# Side-chain replacements in a minibinder against an *Escherichia coli* FadR/GntR regulator

The starting design was a helical minibinder of 71 residues, modelled with its first and third helices against a largely hydrophobic surface of a FadR/GntR family transcriptional regulator from *Escherichia coli*.

Target sequence, possibly a single domain: MQSGFDISEFTEARILVECAIIPLATRRIFPAMLSKLENELRLIEENADNPQIADQHDRDFHLLLLQASGNRVLQVFSDVLIAYFEKTRESLPDNDCQYFLDTASKQREILSYIKKGDAQMASELMRVHLLEKKI

Starting binder sequence: SDEELVIKAFEALNKAKDEDGDIVAELAKVIREFPGKKAEILAKLVLFAYNDDDEEVEEIYEEALEKAEEQ

Backbone model:
Amino acid sequence: MQSGFDISEFTEARILVECAIIPLATRRIFPAMLSKLENELRLIEENADNPQIADQHDRDFHLLLLQASGNRVLQVFSDVLIAYFEKTRESLPDNDCQYFLDTASKQREILSYIKKGDAQMASELMRVHLLEKKI
Amino acid sequence: SDEELVIKAFEALNKAKDEDGDIVAELAKVIREFPGKKAEILAKLVLFAYNDDDEEVEEIYEEALEKAEEQ
């Protein structure tokens, strides 16, 4: 057991932060931001067999969603998330193409509920998605 | 609410980065206002971001917890 902050504790923190931003993002999202989010999902899918690139676009999806929330204080979490992805990317074992295809599929479903204005369902799906990554 | 806790945890990080900032004091305020596991998790996240060294996170968190428990 590592001292300080392990993967399961970080997952719980991501759930708290990223689910909390979804109601704000759902209210504030606009077409140009939706196009950027959809583009990142496409890039995850197109690069699913290259984990270093796909992981970067997975990161960028979450950063754009945080940006869509429009809360200046929460922009500090962007730096935390960038640092986390950088530290964990070098630790990841060999690639699994299906992992990134599943990631993109889950995030498309989340985005579809944001587009419908259903923040509650989008938040619940994000929670489940992040818990699955932990396992 | 979870949104309020999240915002205040990251405000604590911002204030701690100021010239005279004190991460222990700022996190103690958050822990006292939001006692429980969620605040512990977010305080540790904030410490991880603040320090870049996860070996000190637990020690500093315990310091903040002790300060929050002072009457």
């Amino acid at each position: 057991m590592q001292s300080g902050f392990d993967i399961s504790e970080f997952t719980e923190a991501r759930i708290l932060v990223e689910c909390a931003i979804i109601p704000l993002a759902t209210r504030r999202i606009f077409p140009a931001m939706l196009s950027k989010l959809e583009n990142e999902l496409r890039l995850i899918e197109e690069n699913a067999d290259n984990p270093q690139i796909a992981d970067q676009h997975d990161r960028d999806f979450h950063l754009l969603l945080l940006q869509a929330s429009g809360n200046r204080v929460l922009q500090v979490f962007s730096d935390v998330l960038i640092a986390y992805f950088e530290k964990t990317r070098e630790s990841l074992p060999d690639n699994d193409c299906q992992y990134f295809l599943d990631t993109a599929s889950k995030q498309r479903e989340i985005l579809s509920y944001i587009k419908k204005g259903d923040a509650q369902m989008a938040s619940e799906l994000m929670r489940v998605h992040l818990l699955e990554k932990k396992i | 609410s979870d949104e309020e806790l999240v915002i205040k945890a990251f405000e604590a990080l911002n204030k701690a980065k100021d010239e005279d900032g004190d991460i222990v004091a700022e996190l103690a305020k958050v822990i006292r206002e939001f006692p429980g596991k969620k605040a512990e998790i977010l305080a540790k996240l904030v410490l991880f971001a603040y320090n870049d060294d996860d070996e000190e996170v637990e020690e500093i968190y315990e310091e903040a917890l002790e300060k929050a428990e002072e009457q």

On binder helix 1, V6 lay against target L16, V17 and A20, and F10 against target V17, V73, L74, V76 and F77. On binder helix 3, K38, I41 and L42 gathered around target L16, while K44 and L45 met target F5.

All structures and effects on binding were computed, and none was measured. Each mutant was made from, and compared with, the best design so far, called the incumbent. Replacements always refer to binder residues.

## 1. E3A and K44E

E3 on helix 1 rested on target A20, and K44 on helix 3 on target F5. With E3A and K44E together, the mutant was predicted to bind far more weakly and had no reliable docked position. Reversing the charge at position 44, near target E9, may have introduced repulsion, although the two replacements were not separated.

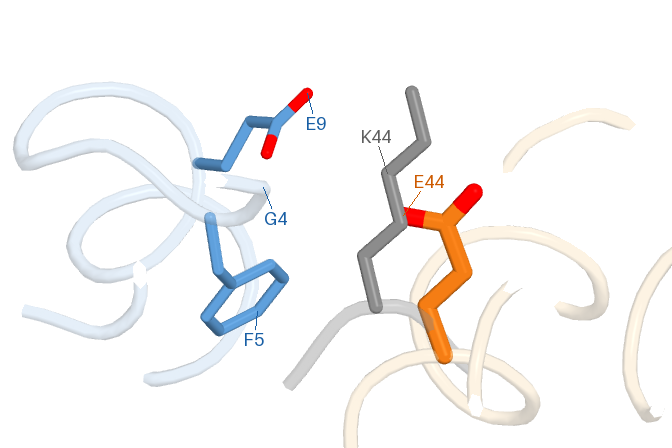
K44E near target G4, F5 and E9, with the old side chain in gray, the new one in orange and target residues in blue. Here and below, any dashes link polar atoms that lie close in one sampled model; the text counts only contacts that most of the models share.

## 2. K38W

K38W put a large aromatic ring in place of a helix 3 lysine that leaned on target L16. This mutant ranked far worse, and its placement on the target was uncertain. A rigid indole probably fitted poorly where a slender, flexible side chain had been.

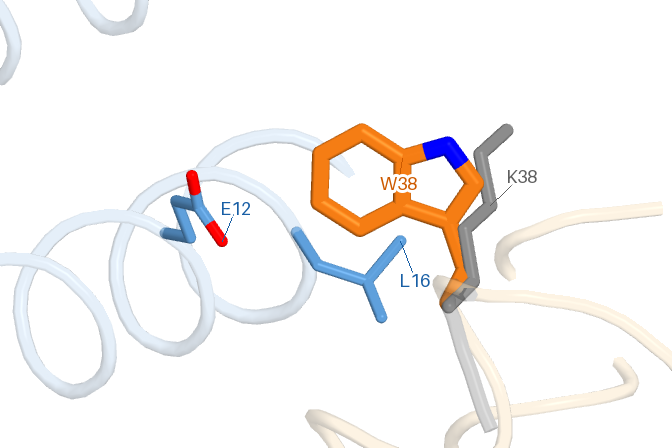
K38W beside target E12 and L16.

## 3. I7L and F10M

I7L and F10M both altered helix 1, where I7 grazed target N71, V73 and L74, and F10 sat among target V17, V73, L74, V76 and F77. Predicted affinity was much lower, and no dependable complex emerged. Methionine is hydrophobic but may not fill the space of a flat phenyl ring; I7L could also have contributed.

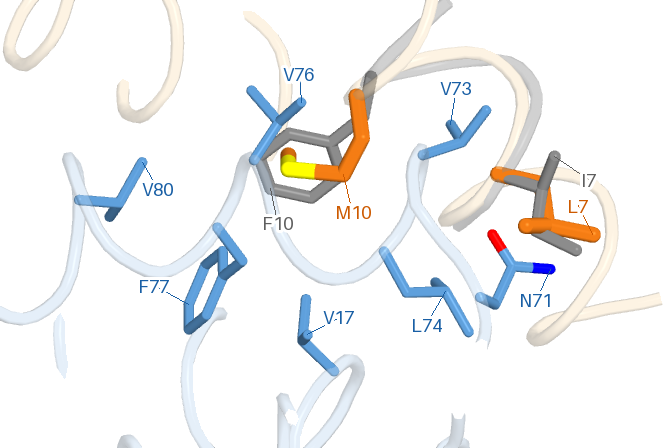
F10M and I7L with target V17, N71, V73, L74, V76 and F77.

## 4. I41W and L45Y

I41W and L45Y enlarged two helix 3 residues. I41 had touched target E12, A13 and L16, and L45 had touched target F5, F10, A13, F77 and V80. The mutant was predicted to bind worse. Its contacts could not be assigned with confidence, but crowding by either ring was a plausible cause.

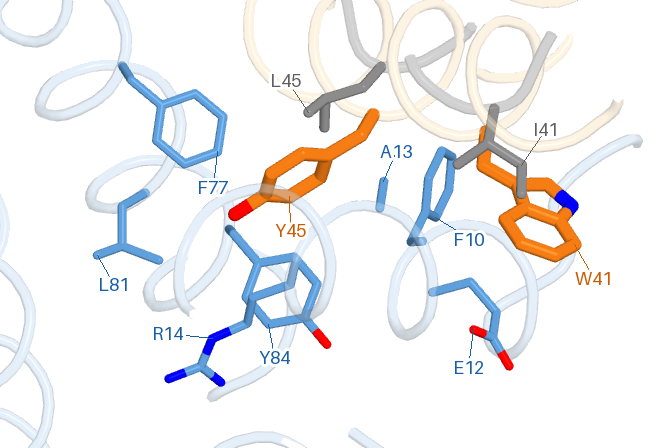
L45Y and I41W among target F10, E12, A13, R14, F77, L81 and Y84.

## 5. K44A

K44A trimmed the lysine lying on target F5 to a methyl group. The replacement was predicted to weaken binding greatly, leaving no well-defined complex. Removing the lysine was thus costly even without a charge reversal, perhaps because its long chain covered target F5 while its amine complemented the nearby target E9.

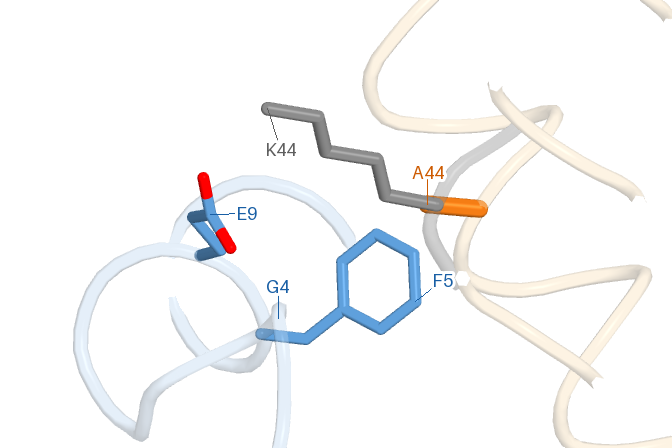
K44A next to target G4, F5 and E9.

## 6. I41F

I41F alone replaced the branched side chain that met target E12, A13 and L16. The mutant ranked far worse and could not be placed reliably. Together with the earlier mutant carrying I41W, this suggested that the target helix left little room for an aromatic ring here.

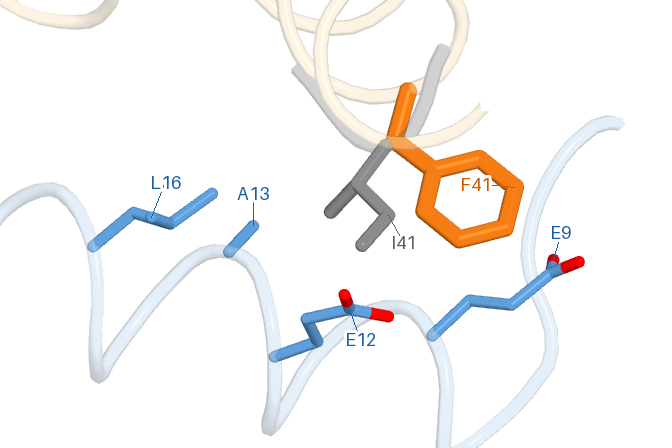
I41F facing target E9, E12, A13 and L16.

## 7. L13P, L45I, A49T and D54K

This mutant combined L13P on helix 1, L45I and A49T on helix 3, and D54K in a loop. L13 had touched target V76, and L45 had occupied the patch around target F10 and F77. A49 had only brushed target V80, as D54 had target S3 and G4.

The mutant was predicted to bind more tightly and became the incumbent. P13 made no consistent contact, but T49 now met target V76. I45 kept the leucine's partners except target V80. K54 lay on target G4 and F5 and formed a salt bridge with target E9, while binder E3 gained one with target R27. The added charge pairing may have helped, but no single replacement could be credited.

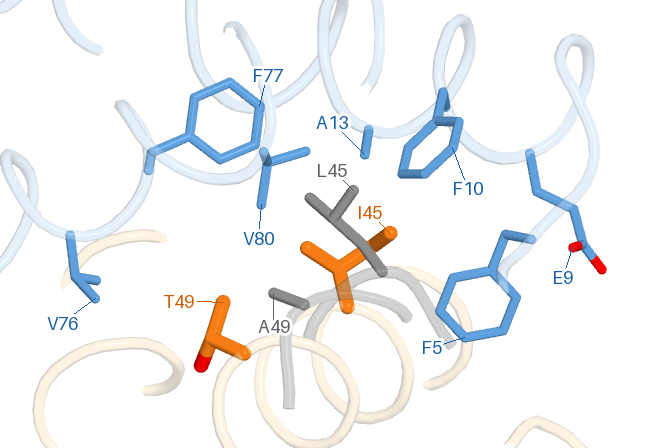
L45I and A49T against target F5, F10, A13, V76, F77 and V80.

## 8. Y50H and D53Y

Y50H and D53Y changed two loop residues, neither in regular contact with the target. The mutant ranked better, and both replacements were carried forward. The new side chains also stayed off the target. Elsewhere, binder E3 traded its salt bridge with target R27 for packing against target A20, and binder I41 lost contact with target L16. These shifts did not explain the gain.

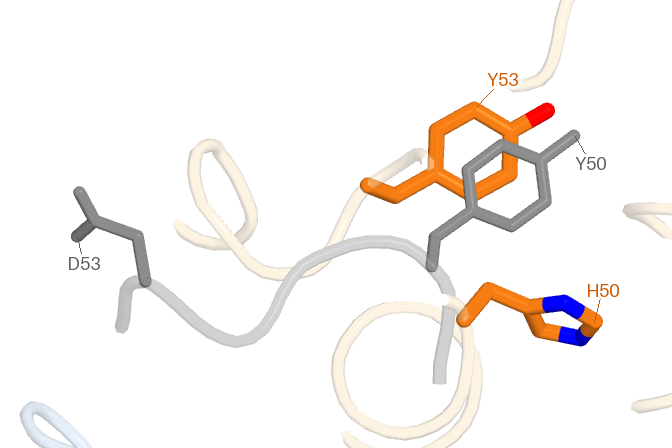
D53Y and Y50H, with the old binder overlaid on the new pose and no target residue close enough to draw.

## 9. F10K and F48L

Binder F10 nestled among target V17, L74, V76 and F77, and F48 on helix 3 touched target Q2, F5 and V80. With F10K and F48L, predicted affinity was far lower, and no trustworthy arrangement was found. Burying a charge in a nonpolar patch was a likely penalty, possibly compounded by the smaller side chain at position 48.

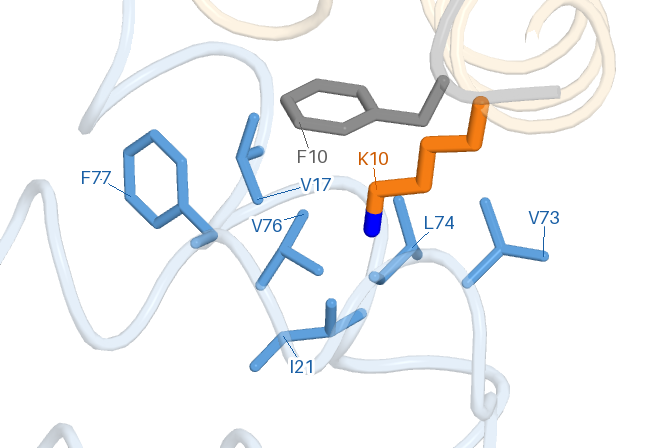
F10K, overlaid on the earlier design's pose, with target V17, I21, V73, L74, V76 and F77.

## 10. E3D

E3D shortened the acidic helix 1 residue on target A20 by one methylene group. It was predicted to strengthen binding and was retained. D3 still touched target A20, and binder I41 gained contact with target E9. The shorter side chain may have let the binder settle more favorably, although the local contacts gave no clear reason.

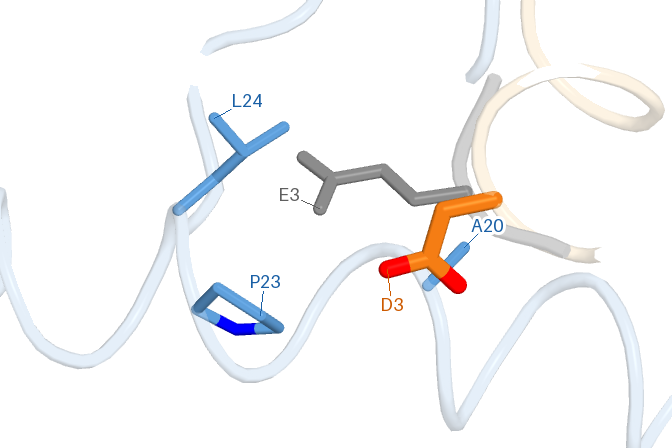
E3D near target A20, P23 and L24.

## 11. V6Q and I7L

V6Q and I7L altered neighbors on helix 1, where V6 met target L16, V17, A20 and L74, and I7 met target L74. The mutant was predicted to bind much worse, with no credible docked structure. A polar amide probably suited the valine's hydrophobic surroundings poorly. However, I7L had now appeared in two large losses and could not be assumed harmless.

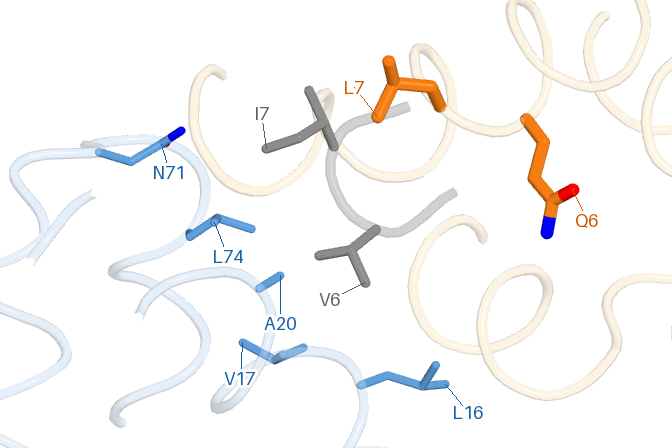
V6Q and I7L, overlaid on the earlier design's pose, with target L16, V17, A20, N71 and L74.

## 12. D3Y and F48Q

D3Y added a ring at the contact with target A20, while F48Q removed the ring touching target Q2, F5 and V80. The mutant ranked far worse.

Y3 reached target A20 and L24 and hydrogen-bonded to target N71, while Q48 made only a hydrogen bond to the backbone of target G4. Binder T49 and K54 gained target V80 and M1, respectively, but binder D2 lost target L16, and binder V6 lost target A20 and L74. The new interactions apparently did not repay the lost packing.

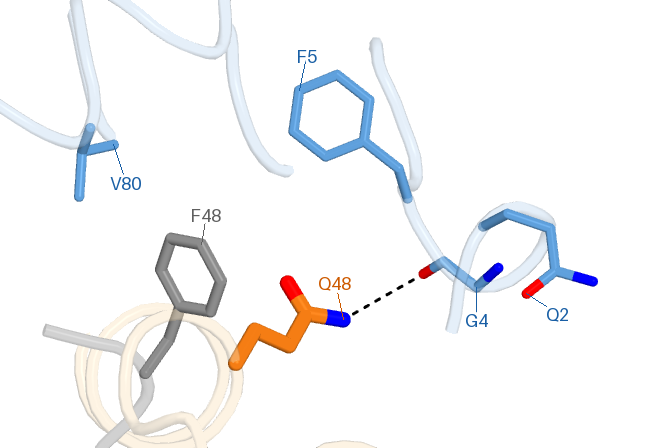
F48Q with target Q2, G4, F5 and V80.

## 13. D2E, D3E, L42M and F48Y

D2E and D3E on helix 1 were combined with L42M and F48Y on helix 3. D2 and L42 had touched target L16, D3 target A20, and F48 target Q2, F5 and V80. The mutant was predicted to bind more weakly.

E2 added a salt bridge to target R127, E3 reached target P23, and M42 extended to target A13 and V17. Y48, however, kept only target V80. Binder K44 lost its salt bridge with target E9, binder I41 shifted from target E9 to A13, and binder V6 lost target L74. The losses around target F5 and E9 may have outweighed the additions.

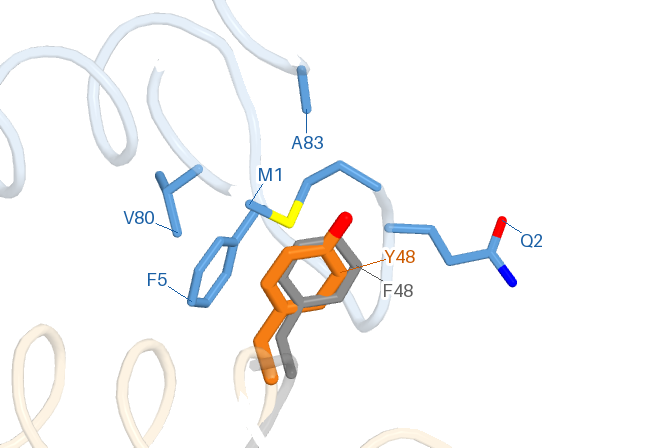
F48Y with target M1, Q2, F5, V80 and A83.

## 14. K38E and F48W

On helix 3, K38E reversed the charge beside target L16, and F48W enlarged the ring on target Q2, F5 and V80. Predicted affinity was higher, making this mutant the incumbent.

W48 kept the phenylalanine's partners and added target M1, D79 and A83. E38 still touched target L16, binder K37 gained a salt bridge with target E12, and binder I41 lost target E9. The indole's broader coverage was a plausible source of the gain, though its effect was not separated from that of K38E.

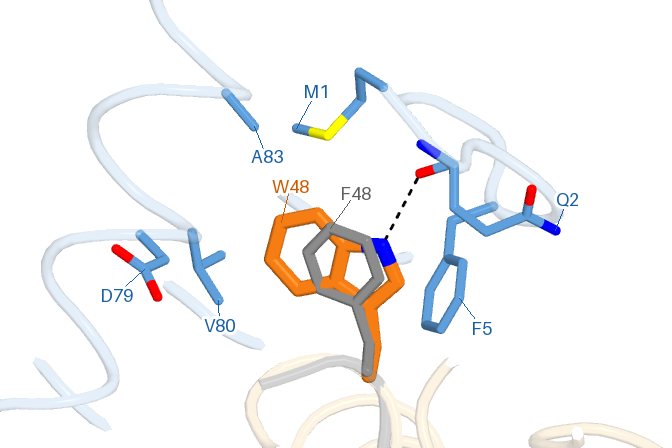
F48W with target M1, Q2, F5, D79, V80 and A83.

## 15. D2E, D3T, K37M and K44Q

D2E and D3T changed the helix 1 residues on target L16 and A20. K37M and K44Q neutralized the helix 3 lysines paired with target E12 and E9, respectively; K44 also lay on target F5. The mutant was predicted to bind far worse, and its docking was unresolved. Removal of both salt bridges was a likely cause, consistent with the earlier sensitivity of position 44.

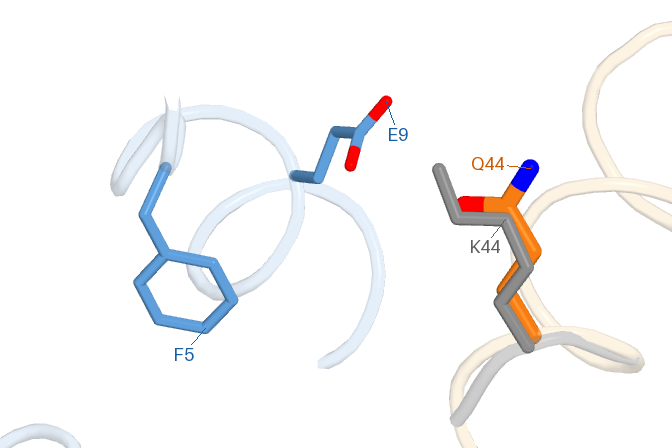
K44Q beside target F5 and E9.

## 16. D2K and K37H

D2K reversed the charge of a residue on target L16, and K37H replaced the lysine paired with target E12. The mutant ranked far worse and yielded no convincing complex. K2 may have been repelled by target R127, and a mostly neutral histidine would be a poor partner for target E12.

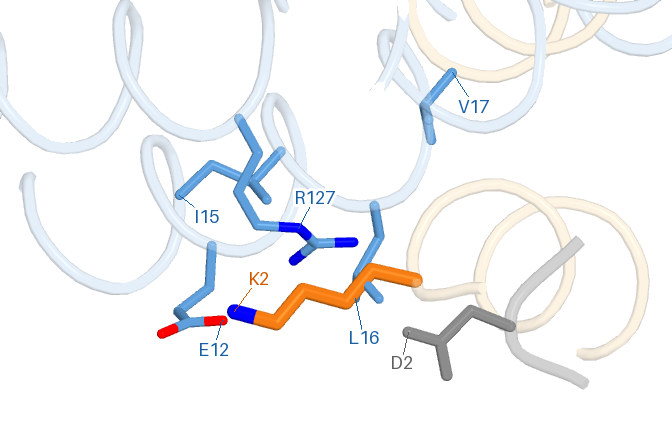
D2K, overlaid on the earlier design's pose, with target E12, I15, L16, V17 and R127.

## The final design

Mutant 14 was the best overall and ranked far better than the starting design. It carried E3D, L13P, K38E, L45I, F48W, A49T, Y50H, D53Y and D54K.

Final binder sequence: SDDELVIKAFEAPNKAKDEDGDIVAELAKVIREFPGKEAEILAKIVLWTHNDYKEEVEEIYEEALEKAEEQ

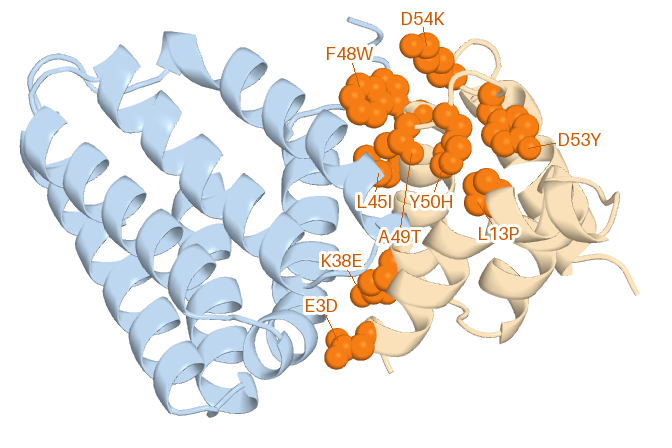
The final complex, with the target in pale blue, the binder in pale orange and side chains that differ from the start as orange spheres.

## What this target wants from a binder

The predictions favored a closely fitted hydrophobic center. On helix 1, this meant valine at position 6, isoleucine at 7 and phenylalanine at 10, covering the surface around target V17 and L74. On helix 3, it meant aliphatic side chains at 41, 42 and 45, and tryptophan at 48, spanning the target's N terminus and its helix around V80.

Around that center, they favored lysines at binder positions 37 and 44, opposite target E12 and E9, and aspartates at 2 and 3. Single replacements directly supported aspartate over glutamate at 3 and lysine over alanine at 44, and argued against tryptophan at 38 and phenylalanine at 41. Less directly, the combined mutants argued against polar side chains at 6, 10 and 48, a positive charge at 2, and loss of the lysine at 37.